# Recognition of a nuclear transport factor 2 family protein by a minibinder

A tyrosine on a helix stood out in this site, offering an aromatic ring and a hydroxyl group beside a sheet lined with hydrophobic side chains. It belonged to the target, a nuclear transport factor 2 family protein from Pseudomonadota, which was paired with an 89-residue minibinder.

Target sequence: MPAAAVSSTSVAAFYAQLRTQISSERFELKDTLAQGTRVLGIGELASRVKRTGKLIESEFIFDFTVERGLITRVRLFEDSHAVAQACR

Starting binder: EDKSSKRFELEFRSNRDSNELRMYLRYDDKEIDLGKRNPEIAEIFHEAFSEFQEEMRNAKSSEEVIEALRDFLDFLLFLVGEVLEELEQ

Nothing was measured in a laboratory: every structure and outcome was computed. Each mutant of the binder was made from and compared with the parent sequence, the best design up to that point. Its replacements were carried forward only where stated.

## The helical face and the N-terminal loop

Relative to the parent sequence, glutamate 55 to serine with phenylalanine 78 to aspartate weakened the predicted association. Ser55 lost a salt bridge to target Arg19, while Asp78 put a carboxylate against target Leu18 and Ile22. Either the lost ion pair or the charge in nonpolar surroundings could have been responsible.

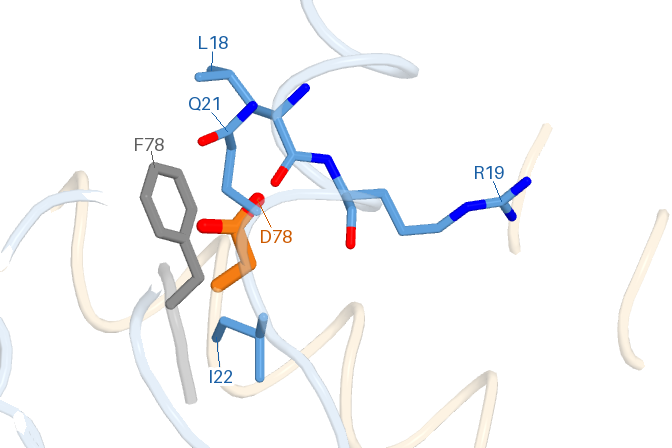
Phenylalanine 78 to aspartate, with the old side chain gray, the new one orange and target Leu18, Arg19, Gln21 and Ile22 blue. These views use one predicted model apiece and draw its polar contacts as dashes; the description keeps to bonds found in a majority of the models.

Phenylalanine 78 to valine with glutamate 85 to tryptophan had essentially no effect on modelled binding. Valine still reached target Leu18 and Ile22, suggesting that a smaller hydrophobic group could serve. Trp85 gave up a salt bridge to target Arg51 and only grazed target Cys87.

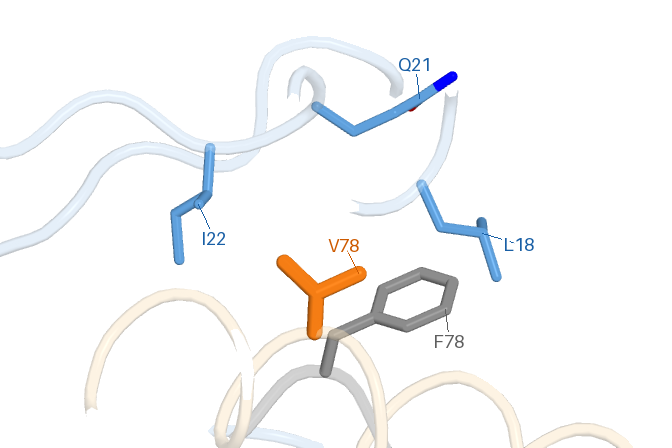
Phenylalanine 78 to valine beside target Leu18, Gln21 and Ile22.

When lysine 6 to arginine and phenylalanine 45 to isoleucine were modelled together, the complex was greatly stabilized. Binder residue 6, previously in marginal contact, formed a backbone hydrogen bond with target Ser80. Binder Phe8 gained another with target Glu78, and binder Arg7 paired with target Asp79. Residue 45 had no steady target contact before or after, but might have acted through the binder's fold, so neither replacement could take sole credit. Both entered the parent sequence.

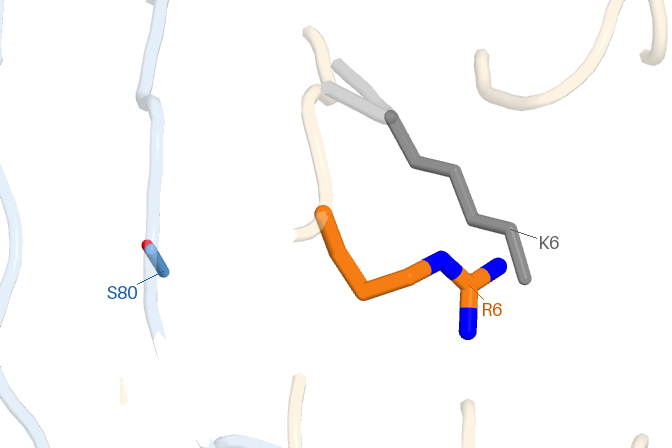
Lysine 6 to arginine beside target Ser80.

## The second helix and an outlying loop

Predicted engagement of the target by the isoleucine 66 to threonine mutant waned. Isoleucine had rested against target Phe27 and Leu29, whereas threonine reached only Phe27. The smaller, more polar side chain probably covered this hydrophobic patch less well.

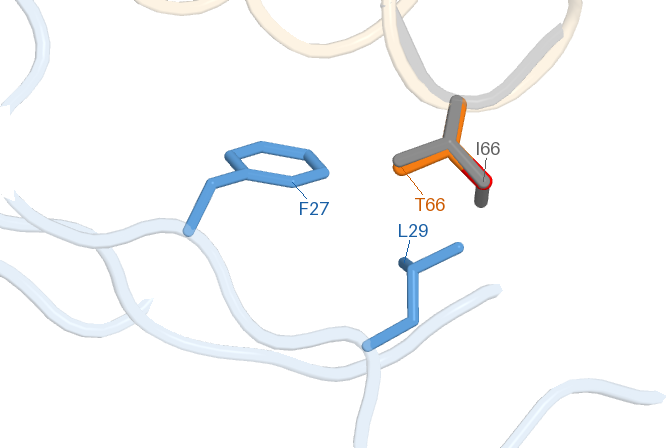
Isoleucine 66 to threonine beside target Phe27 and Leu29.

For arginine 16 to proline, predicted binding held steady. Neither residue made lasting contact with the target, and the loop apparently accommodated proline's restricted backbone.

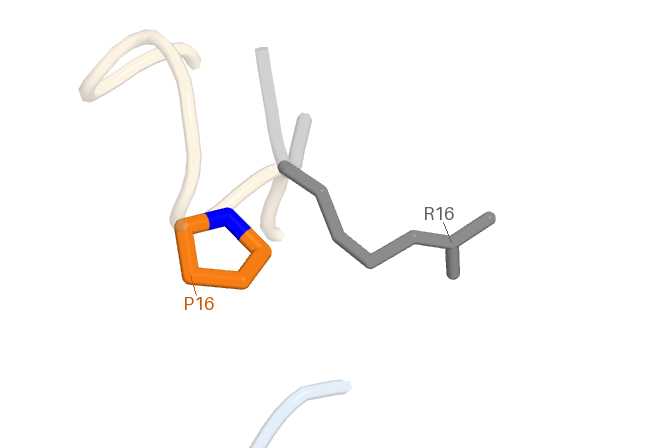
Arginine 16 to proline, with no target residue near enough to draw.

Relative to the parent sequence, lysine 3 to arginine with leucine 69 to methionine greatly weakened the computed association. Residue 3 had no steady contact in either form. Met69 kept target Phe62 but exchanged target Phe64 for Phe27 and Leu29, while binder Arg6 and Arg7 lost their bonds to target Ser80 and Asp79. Branched leucine may have fitted better than flexible methionine, although the replacements were not separated.

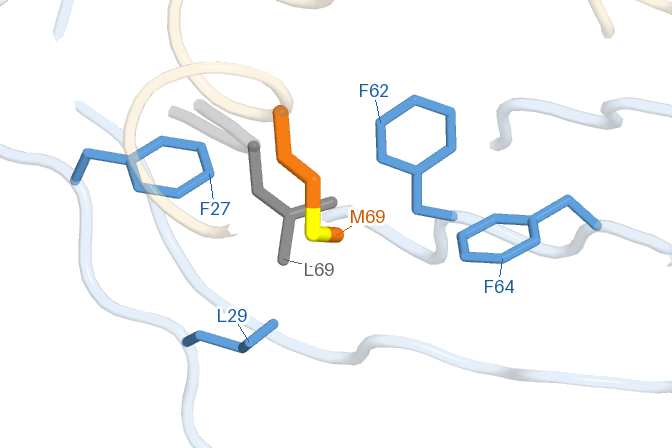
Leucine 69 to methionine among target Phe27, Leu29, Phe62 and Phe64.

Leucine 77 to serine was favorable for predicted binding. Leucine had lain against target Ile56, Glu78 and Val83; serine kept the Ile56 contact and hydrogen-bonded to Glu78. A small hydroxyl-bearing side chain plausibly suited that acidic neighbor better than a hydrocarbon did. Although binder Arg7 lost its pairing with target Asp79, this mutant became the parent sequence.

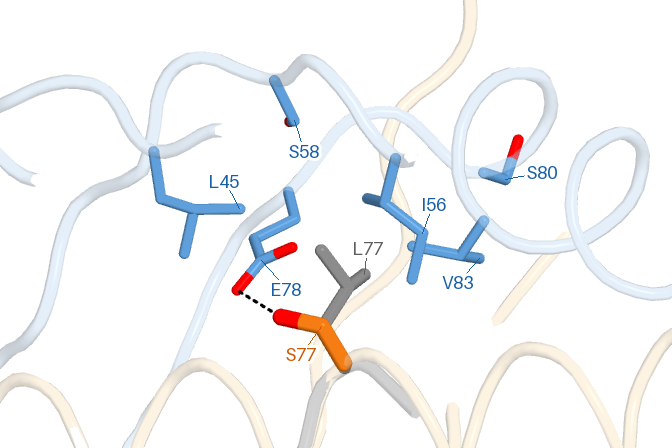
Leucine 77 to serine among target Leu45, Ile56, Ser58, Glu78, Ser80 and Val83.

## Around the target's helix and the rim of the site

When isoleucine 44 to methionine and phenylalanine 75 to glycine were modelled, the stability of the complex was about the same. Both original residues had touched target Tyr15 and Leu18, and those contacts largely vanished. Binder Leu79 now met target Leu18, perhaps compensating, but the contacts did not fully explain this tolerance.

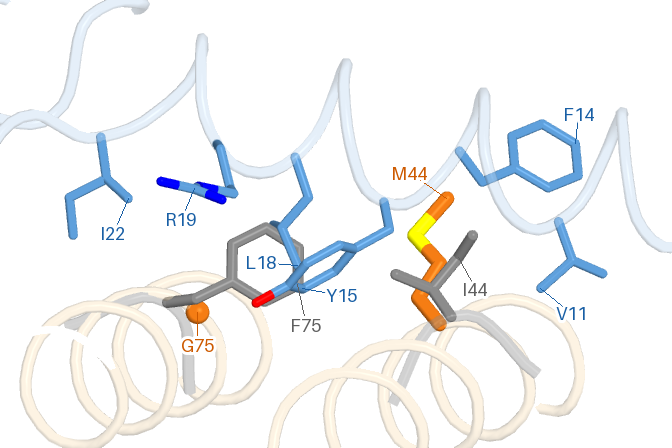
Isoleucine 44 to methionine and phenylalanine 75 to glycine near target Phe14, Tyr15, Leu18 and Arg19.

Modelled engagement by the mutant combining arginine 6 to serine with phenylalanine 78 to leucine declined. Ser6 preserved the backbone bonds to target Ser80, and Leu78 still touched target Gln21, Ile22 and Val49. Binder Asp74 lost its salt bridge to target Arg19, but that had happened harmlessly in the preceding mutant, leaving the cause unclear.

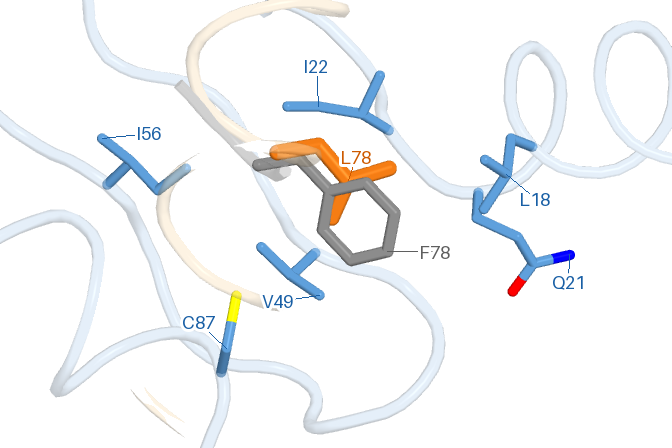
Phenylalanine 78 to leucine near target Leu18, Gln21, Ile22 and Val49.

For aspartate 2 to asparagine, expected binding stayed level. This loop position had no steady target partner with or without its charge.

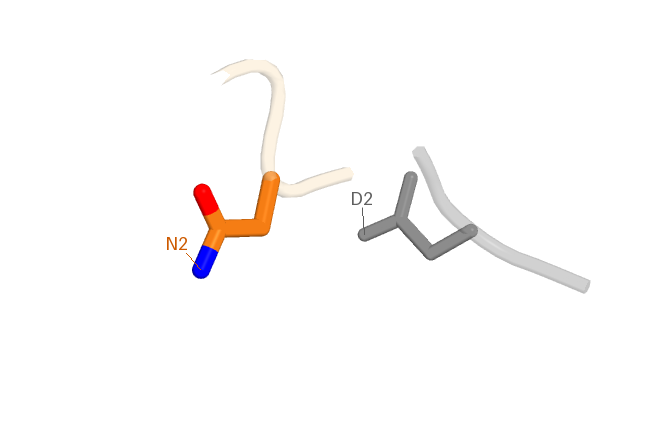
Aspartate 2 to asparagine, with the old binder laid onto the new pose and no target residue near enough to draw.

Relative to the parent sequence, arginine 70 to lysine did not appreciably alter the predicted association. Lysine, also long and positively charged, maintained the contacts with target Ser24 and Phe27.

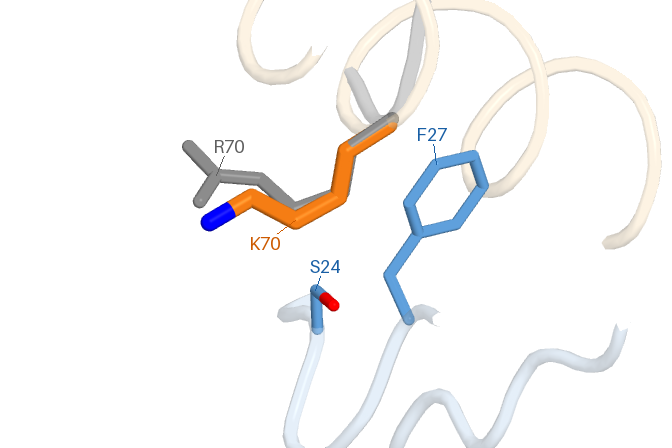
Arginine 70 to lysine beside target Ser24 and Phe27.

Glutamate 43 to aspartate with phenylalanine 52 to tyrosine was neutral for computed binding. Asp43 made fuller contact with target Val11. Tyr52 lay against target Phe64 and Ile71 as phenylalanine had, apparently with room for its hydroxyl.

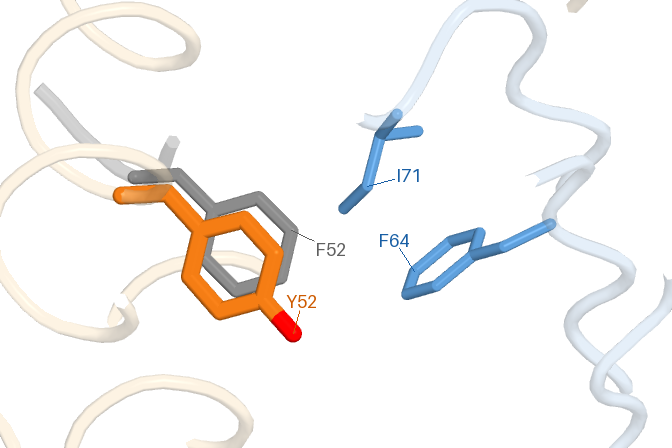
Phenylalanine 52 to tyrosine beside target Phe64 and Ile71.

## The paired strands and the target's C-terminal end

When phenylalanine 8 to methionine and alanine 48 to leucine were modelled, the complex was destabilized. Met8 retained the contacts with target Glu78, Ser80 and Val83. Leu48 added a backbone hydrogen bond to target Tyr15, but binder Glu51 lost its own hydrogen bond to that tyrosine. Crowding there or the missing ring at position 8 could have explained the result.

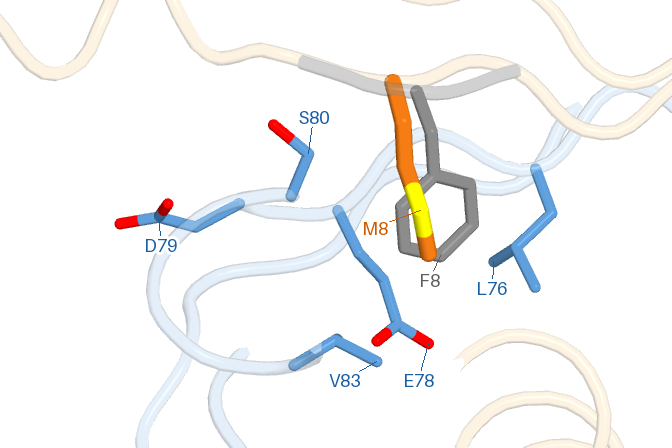
Phenylalanine 8 to methionine near target Leu76, Glu78, Asp79, Ser80 and Val83.

Predicted engagement by the mutant carrying arginine 7 to glutamine and valine 80 to isoleucine persisted essentially unchanged. Gln7 lost a salt bridge to target Glu59, suggesting that this pair mattered little. Binder residue 80 only brushed target Val83 in either form.

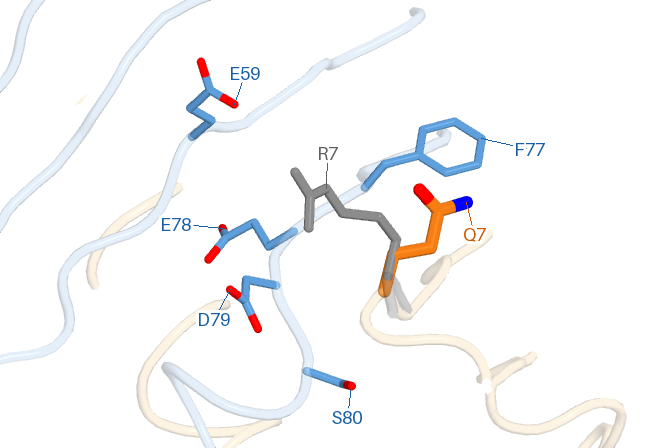
Arginine 7 to glutamine near target Glu59, Phe77, Glu78, Asp79 and Ser80.

For glutamate 9 to glutamine, predicted binding was far lower. Contact with target Phe77 survived, and only the salt bridge to target Arg75 disappeared. Because glutamine has nearly the shape of glutamate without the charge, this pointed to the ion pair as a major contributor.

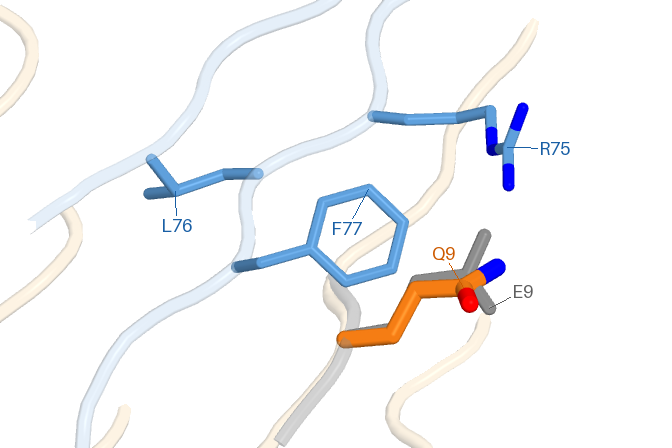
Glutamate 9 to glutamine beside target Arg75, Leu76 and Phe77.

Relative to the parent sequence, glutamate 85 to aspartate left the modelled association much as it was. The shorter acid still touched target Cys87 and formed the salt bridge with target Arg88.

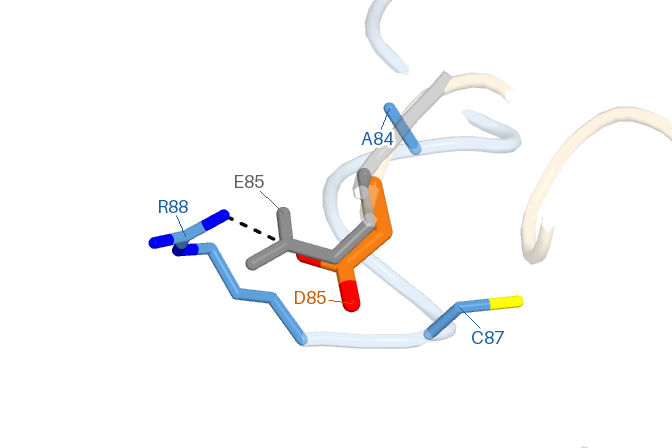
Glutamate 85 to aspartate beside target Ala84, Cys87 and Arg88.

Phenylalanine 12 to aspartate with isoleucine 66 to alanine was strongly unfavorable for predicted binding. The binder shifted: the backbone of residue 12 paired with target Thr72 instead of Val74, and that of binder Arg6 with target Glu78 instead of Ser80. Ala66 also lost contact with target Leu29. Removing hydrophobic anchors may have let the strand slip out of register, though neither replacement was tested alone.

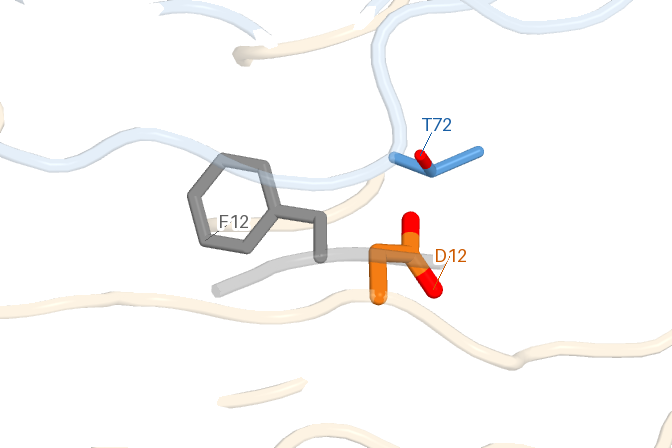
Phenylalanine 12 to aspartate near target Thr72, with the old binder laid onto the new pose.

When arginine 7 to lysine was modelled, the stability of the complex was essentially unaffected. Lysine kept the charge but lost the salt bridge to target Glu59, again suggesting that this bridge was dispensable.

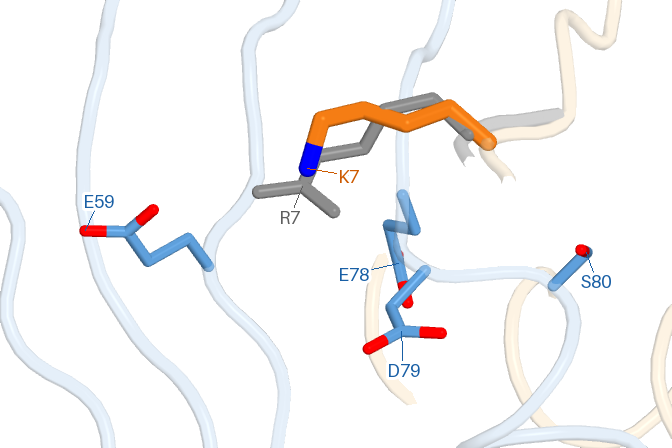
Arginine 7 to lysine near target Glu59, Glu78, Asp79 and Ser80.

Computed engagement by the mutant combining glutamate 9 to proline with phenylalanine 12 to methionine fell sharply. The salt bridge to target Arg75 disappeared, Met12 scarcely reached target Val74, and backbone bonds to target Val74, Glu78 and Ser80 were lost. The missing charge might have sufficed, but proline, which lacks an amide hydrogen and fits strands poorly, may also have disturbed the pairing.

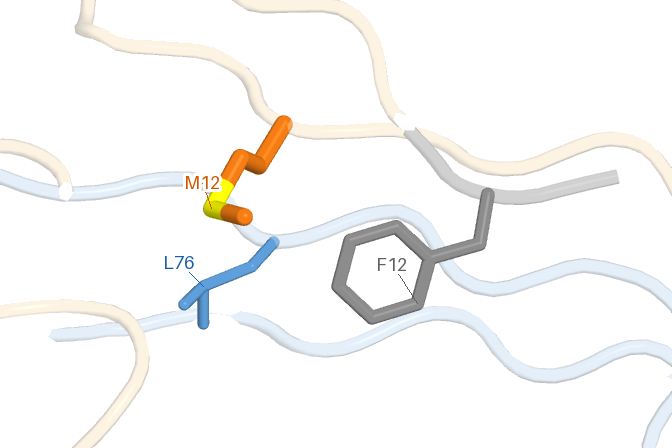
Phenylalanine 12 to methionine near target Leu76, with the old binder laid onto the new pose.

## The interface as a whole

The best design carried lysine 6 to arginine, phenylalanine 45 to isoleucine and leucine 77 to serine. Its predicted binding was far better than that of the starting binder, and its interface was modelled with confidence.

Final binder: EDKSSRRFELEFRSNRDSNELRMYLRYDDKEIDLGKRNPEIAEIIHEAFSEFQEEMRNAKSSEEVIEALRDFLDFLSFLVGEVLEELEQ

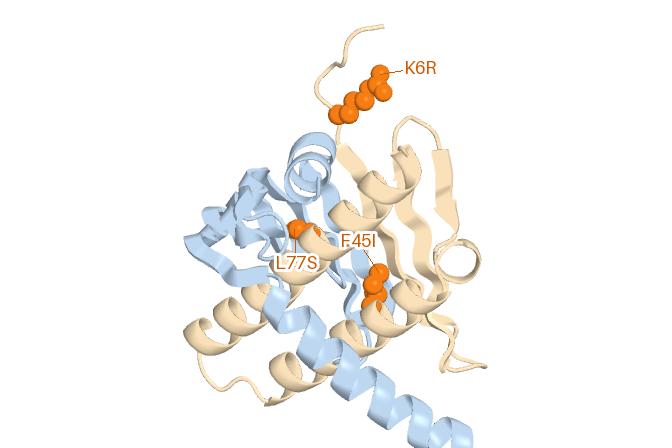
The final complex, with the target pale blue, the binder pale orange and the side chains that differ from the start as orange spheres.

The predictions favored a binder whose residues 6 to 14 ran alongside target residues 72 to 80, joined by backbone hydrogen bonds. The clearest side-chain requirement was a negative charge at binder position 9, facing target Arg75. Binder Arg6, Phe8 and Phe12 also appeared worth keeping, as did Ile45 and a small residue at 48, although that evidence came from paired replacements.

On the binder's second helix, the predictions favored hydrophobic isoleucine at 66 against target Phe27 and Leu29, and small, polar serine at 77 beside target Glu78. Less certainly, they favored leucine at 69 and a nonpolar residue, preferably phenylalanine, at 78. Binder positions 2, 7, 16, 70 and 85 tolerated the replacements tried. The predictions argued against neutralizing position 9, shrinking position 66, placing aspartate against hydrophobic surfaces at 12 or 78, and introducing proline into the pairing strand.